A binder for this site on a DUF2188 domain-containing protein from Pseudomonas must cover a chemically mixed surface. Small aliphatic side chains lie among histidines and carboxylates on the strands, while glycine-containing loops offer backbone groups, so nonpolar packing has to be reconciled with the needs of polar neighbours. All structures and effects on binding described here came from computation, and none was measured experimentally.

The target sequence was: MSNYHVVPVGLHWELHIEGSNEALIKADTRLEVVSQLSVFMKRKAGSVKIHTRDDRLEEQRLYTGIDPTGFDQ

The starting binder, a nanobody, was: QVQLQESGGGLVQAGGSLRLSCAASGRISDLNSVGWYRQAPGKERELVATILRSGTGEYADSVRGRFTIARDNAKNTVYLQMNSLNPEDTAVYYCNAVRRDIVTYARTDYWGQGTQVTVSS

Computed backbone of the complex, before any changes:
Amino acid sequence: MSNYHVVPVGLHWELHIEGSNEALIKADTRLEVVSQLSVFMKRKAGSVKIHTRDDRLEEQRLYTGIDPTGFDQ
Amino acid sequence: QVQLQESGGGLVQAGGSLRLSCAASGRISDLNSVGWYRQAPGKERELVATILRSGTGEYADSVRGRFTIARDNAKNTVYLQMNSLNPEDTAVYYCNAVRRDIVTYARTDYWGQGTQVTVSS
Repeated sequence: MSNYHVVPVGLHWELHIEGSNEALIKADTRLEVVSQLSVFMKRKAGSVKIHTRDDRLEEQRLYTGIDPTGFDQ
Repeated sequence: QVQLQESGGGLVQAGGSLRLSCAASGRISDLNSVGWYRQAPGKERELVATILRSGTGEYADSVRGRFTIARDNAKNTVYLQMNSLNPEDTAVYYCNAVRRDIVTYARTDYWGQGTQVTVSS
């Protein structure tokens, strides 16, 4: 299971996985990054911690990686 | 653990230039970003420019094309070159550094005390 973060980086937003500096998603706004999470996390199990502009944890979403037809992510 | 000291502020006429310096007590190459915020009276603090670990500089729209950020790792210093200044640039400018733990993803911010920039018409 992996932990991911949606964080502000300079004047844009990125999705990172803990243990890496790699931007898995990069976009100008948080909403743009967050809007891509359902597709990115398809068949992935983990948490996505979504930060505020001042980089505080605001929301955490859990993804099970289980069959999308019957289970909540 | 990281102390930041700004210098280079002052009074300048509109159209003029200033160069701000931010000297760090710790190794600046270990920081995820170093940048400048400013706060004018009655306004919220805003990001002006930042230089990322990669060396990429990013700028607020209001300063793009007029301000340039640069990093000197040997001197452990970040510079903000401010050209074509106007009275709306008047503010206290704060140096900010960010360290983010790659494993825990905990963020630590370090702030300088600020340096006043005043642009007269």

Residues are numbered sequentially along each chain rather than by an antibody scheme. In the starting model, the binder's framework Leu47 lay against target Gly10 and Leu11. In CDR2, Leu52 met target Val9, and Glu58 hydrogen-bonded to target His12 and the Leu11 backbone. In CDR3, Arg100 and Arg107 formed salt bridges with target Asp55, Ile102 shared a backbone hydrogen bond with target Gly19, and Tyr105 covered target His5, Val7, His16 and Glu18, hydrogen-bonding to His16.

The first trial combined L52F and V103Q, and the modelled interface deteriorated. An aromatic ring replaced the leucine on target Val9, and an amide replaced a valine that only grazed target Glu18. The variant had no reliable placement on the target, so its contacts could not explain the loss.

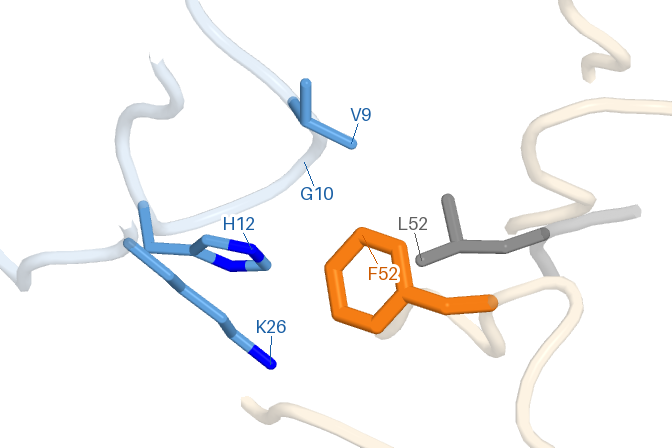
L52F is shown near target Val9, Gly10 and His12, with the old side chain gray, the new one orange and target residues blue. These views use one predicted model apiece and draw its polar contacts as dashes; the text follows the consensus of the predictions, so the two can differ.

Pairing L52F with I102Y, again in the starting design, also gave a predicted loss. Both substitutions enlarged contacting side chains, one at target Val9 and the other at Gly19. No dependable binding mode emerged, and their effects could not be separated.

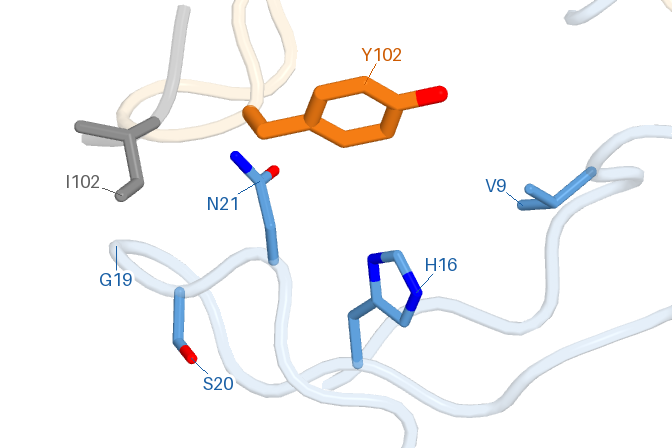
I102Y is shown near target Gly19, Ser20 and Asn21.

With T50D, R100V and T104R, the modelled interface deteriorated relative to the start. Binder Thr50 had only brushed target Gly10, and Thr104 had no stable partner, whereas valine could not replace the Arg100 salt bridge to target Asp55. That is a plausible cause, although the complex was too uncertain to confirm it.

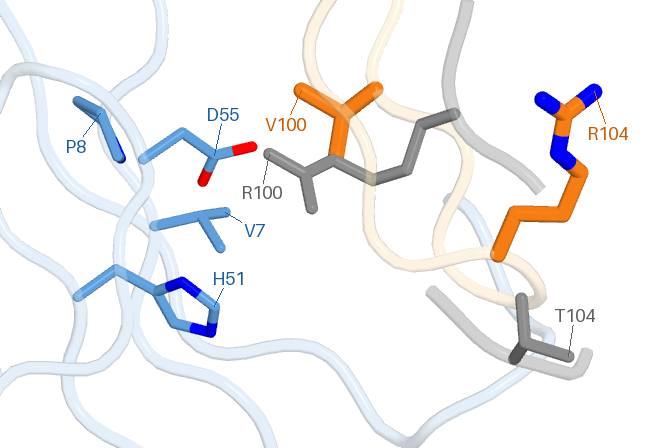
R100V and T104R are shown with target Val7, Pro8, His51 and Asp55.

The fourth trial introduced L52F, V103Q and Y105F, giving a predicted gain and a new running best. Binder Phe52 reached target His12 as well as Val9, Gln103 remained peripheral, and Glu58 gained packing against target Leu11. Phe105 kept target His5, His16 and Glu18 but gave up the Val7 contact and the hydrogen bond. Only Y105F distinguished this variant from the first, so removing the hydroxyl made the difference in this background. Perhaps its hydrogen bond had not repaid the cost of burying a polar group.

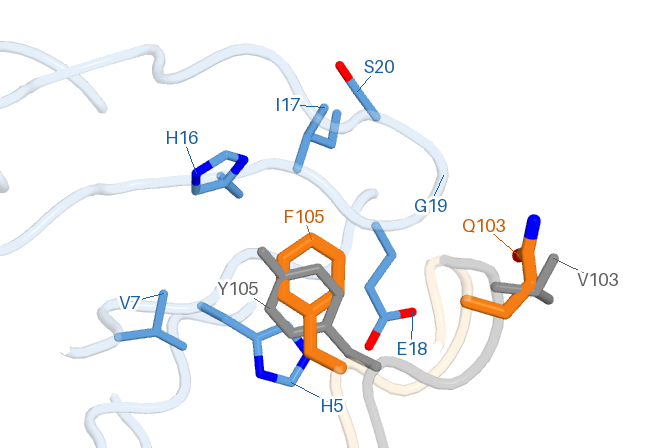
Y105F and V103Q are shown with target His5, His16, Glu18 and Gly19.

Adding T50H and F105H to this running best brought a large predicted loss. Histidine added bulk beside target Gly10 and offered a smaller, more polar ring to target His5 and His16. Either change might have accounted for the uncertain placement of the binder.

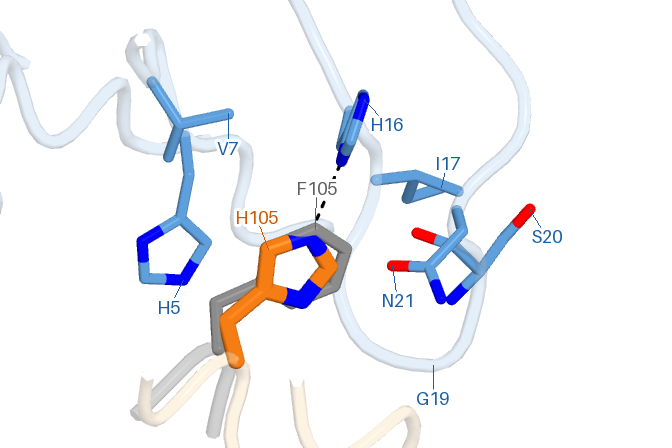
F105H is shown near target His5, Val7 and His16.

T104L with F105L made the modelled interface deteriorate sharply. Binder Thr104 had made only glancing contact with target His5, so the missing ring at 105 was the likelier cause, though no trustworthy complex was obtained.

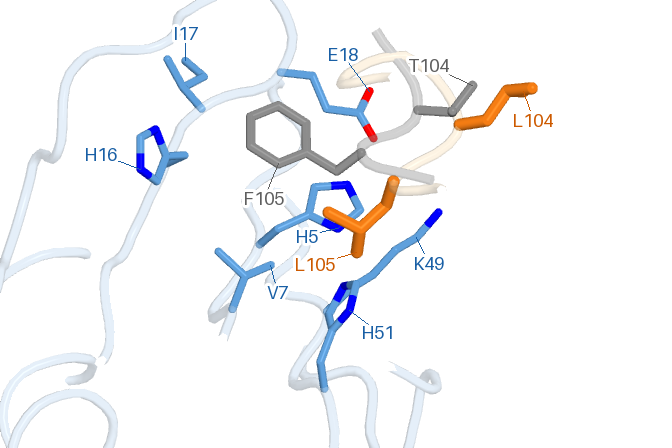
F105L and T104L are overlaid on the earlier design's pose, near target His5, Val7 and His16.

F105L alone also produced a large predicted loss, showing that T104L was not needed for that result. The binding mode was again undefined. Leucine is hydrophobic but lacks a flat face, which suggests that target His5 and His16 were better covered by a ring.

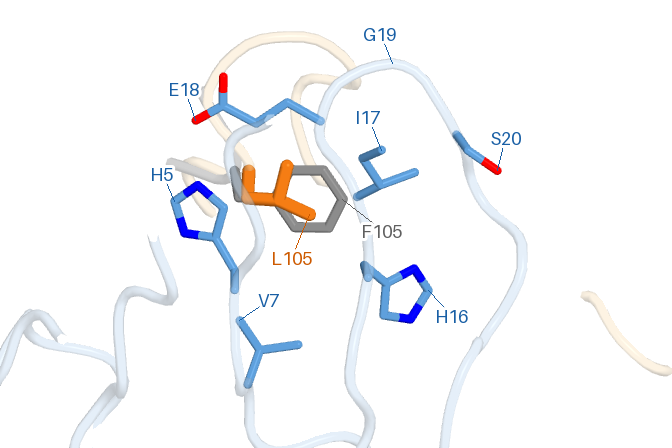
F105L is shown with target His5, His16 and Glu18.

Under F105V, the modelled interface deteriorated severely, leaving no credible placement. Short, branched valine probably could not span target His5, His16 and Glu18 as phenylalanine had.

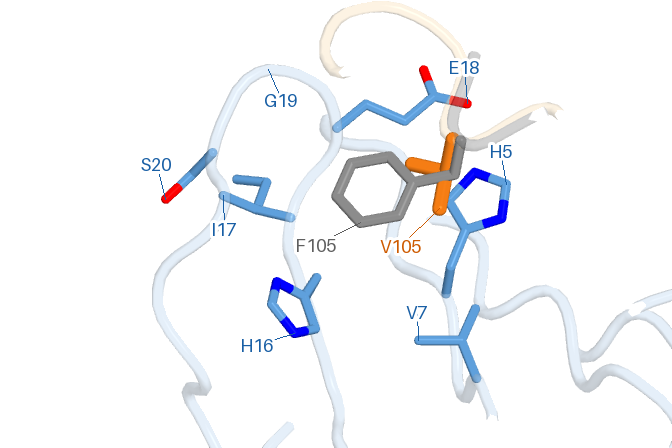
F105V is shown with target His5, His16 and Glu18.

The ninth trial made I102Y alone, and the modelled interface improved greatly, making this variant the running best. Binder Tyr102 preserved the backbone hydrogen bond to target Gly19 and the packing against Ser20 and Asn21. Packing on Gly19 disappeared, as did the salt bridge from binder Arg107, so the contacts do not readily explain the gain, although tyrosine may suit this polar loop better than isoleucine. The same substitution had accompanied a loss in the second trial, which lacked V103Q and Y105F, suggesting that its value depended on the surrounding CDR3.

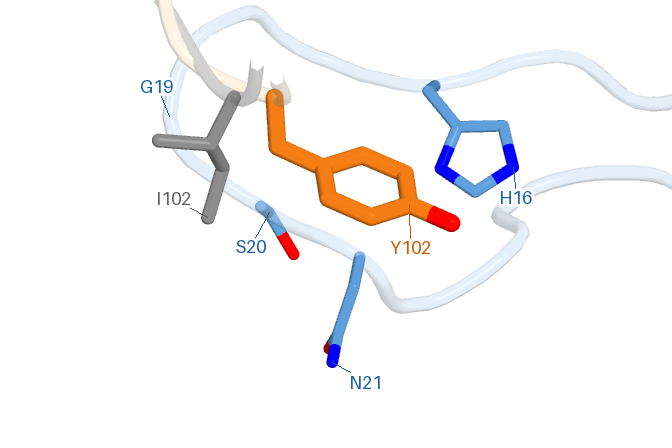
I102Y is shown with target His16, Gly19, Ser20 and Asn21.

Y102V together with F105Y gave a large predicted loss against the new running best. The pair removed the ring beside target Ser20 and Asn21 and restored the hydroxyl near His16. Both may have contributed, but the binder could not be reliably positioned.

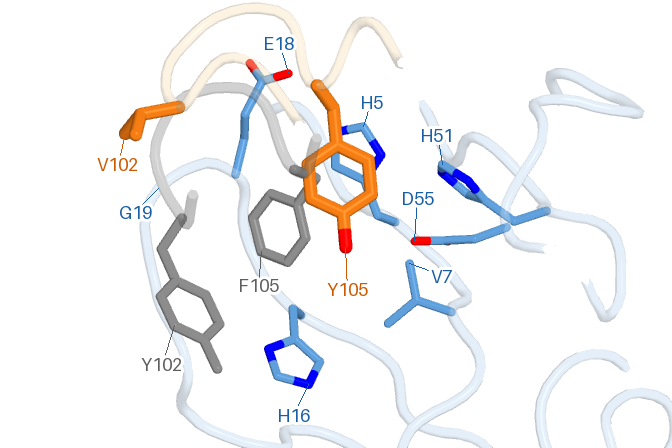
F105Y and Y102V are shown near target His5, His16, Glu18 and Gly19.

After R100F, the modelled interface deteriorated markedly. In the running best, binder Arg100 lay against target Val7 while pairing with Asp55. Phenylalanine could supply nonpolar surface but no charge, a likely reason why no clear binding mode remained.

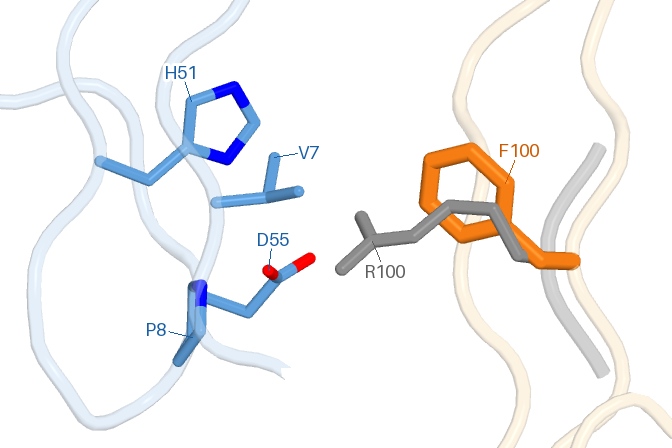
R100F is overlaid on the earlier design's pose, near target Val7 and Asp55.

The twelfth trial, comprising T50S, F52Y and Y102F, yielded a large predicted loss. It removed a methyl group near target Gly10, added a hydroxyl to the ring covering Val9, Gly10 and His12, and took one from the ring beside Ser20 and Asn21. Each change was conservative, yet together they left the complex uncertain, and none could be singled out.

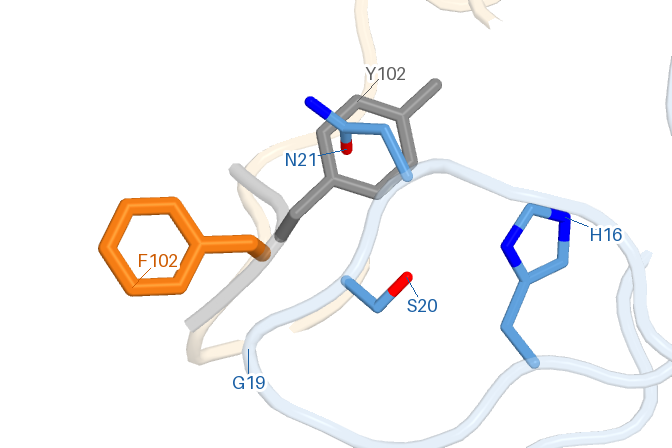
Y102F is shown near target Gly19, Ser20 and Asn21.

D101N, in CDR3, led to a predicted loss. Neither aspartate nor asparagine touched the target consistently, so contacts offer no explanation. The carboxylate may have helped to shape the binder's loop.

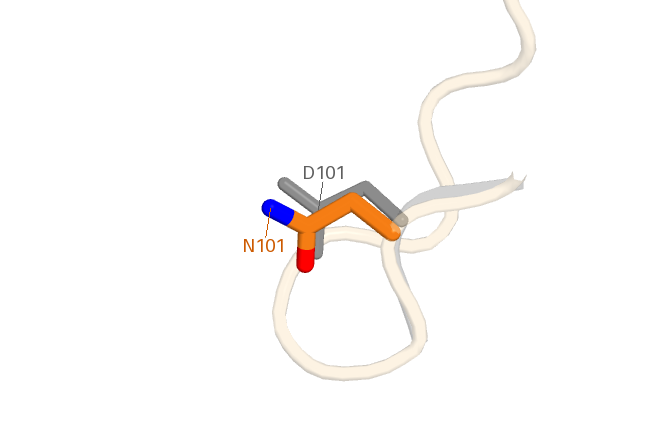
D101N is shown with no target residue close enough to be drawn.

With Y102T, the modelled interface deteriorated steeply and lost its defined arrangement. Threonine could in principle keep the backbone bond to target Gly19, but its small side chain probably could not replace the ring along Ser20 and Asn21, despite also bearing a hydroxyl.

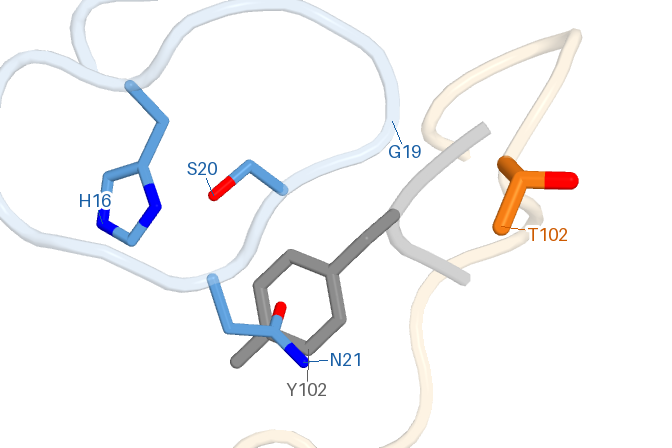
Y102T is shown with target Gly19, Ser20 and Asn21.

R107H resulted in a large predicted loss, with no secure placement. Even without its salt bridge, binder Arg107 had rested against target Asp55. Histidine, shorter and mostly neutral, presumably offered neither the reach nor the electrostatic attraction.

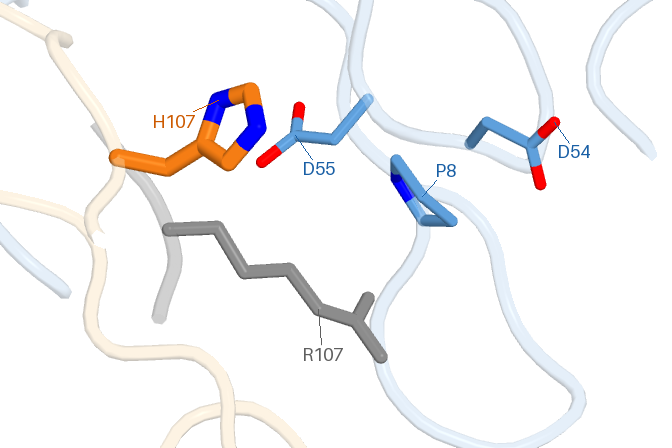
R107H is shown near target Pro8, Asp54 and Asp55.

When Y59T was combined with R100I, the modelled interface deteriorated greatly. Tyr59 in CDR2 had scarcely reached target Leu11, while isoleucine removed a charged partner of target Asp55. The unreliable complex could not apportion the effect, but all three variants lacking Arg100 had now fared worse.

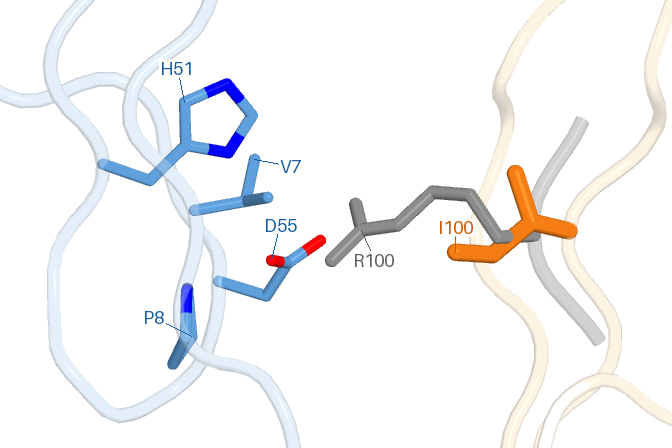
R100I is overlaid on the earlier design's pose, near target Val7 and Asp55.

N32F, Y102E and Q103H together brought a large predicted loss and an ill-defined complex. Asn32 in CDR1 had no persistent contact, and binder Gln103 only skimmed target Glu18 and Gly19. Exchanging the Tyr102 ring for a carboxylate near the target's Glu18 loop was a reasonable suspect, though it was not tested alone.

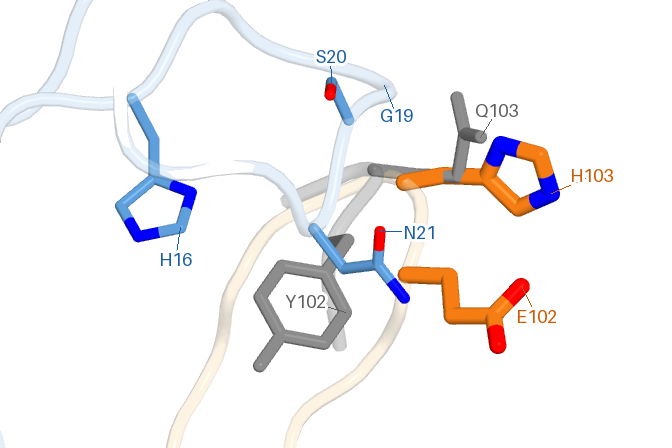
Y102E and Q103H are overlaid on the earlier design's pose, near target Gly19, Ser20 and Asn21.

With N32D in CDR1 and T56S in CDR2, the modelled interface improved, and both substitutions were kept. Neither position contacted the target steadily before or after, but binder Arg107 regained its salt bridge to target Asp55. An indirect adjustment of the loops is possible, and neither substitution can be credited alone.

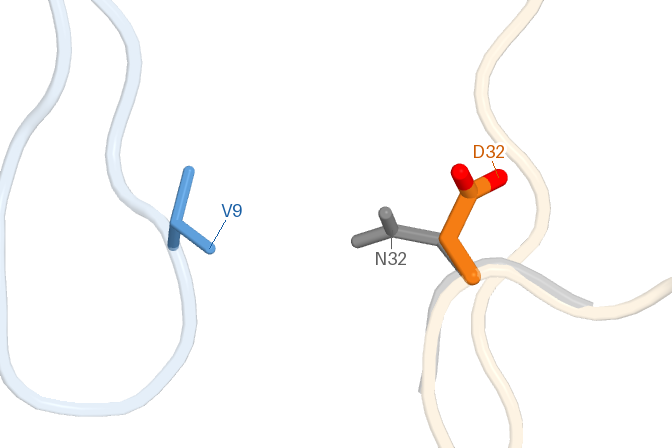
N32D is shown with target Val9.

This variant was the best overall, carrying N32D, L52F, T56S, I102Y, V103Q and Y105F, with a confidently modelled interface and a large predicted gain over the start.

Its sequence was: QVQLQESGGGLVQAGGSLRLSCAASGRISDLDSVGWYRQAPGKERELVATIFRSGSGEYADSVRGRFTIARDNAKNTVYLQMNSLNPEDTAVYYCNAVRRDYQTFARTDYWGQGTQVTVSS

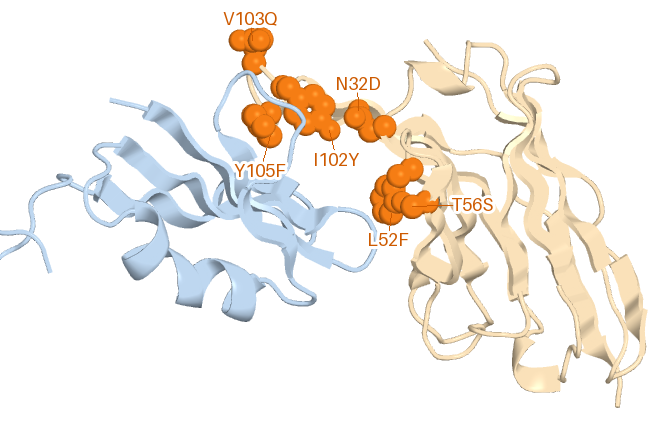
The whole final complex is shown with the target pale blue, the binder pale orange and side chains that differ from the start as orange spheres.

Taken together, the predictions favored a CDR3 with two distinct aromatic residues: phenylalanine at 105 against target His5, His16 and Glu18, and, in that background, tyrosine at 102 along target Ser20 and Asn21, its backbone bonded to Gly19. They also favored long, positive arginines at 100 and 107, facing target Asp55. The target stretch from Val9 to His12 was covered by binder Leu47, Phe52 and the hydrogen-bonding Glu58, although Leu47 and Glu58 were never varied and Phe52 was never tested alone. The models argued against smaller or aliphatic replacements for the CDR3 rings, against exchanging either arginine for a neutral residue, and against neutralizing binder Asp101, even though it made no steady contact with the target.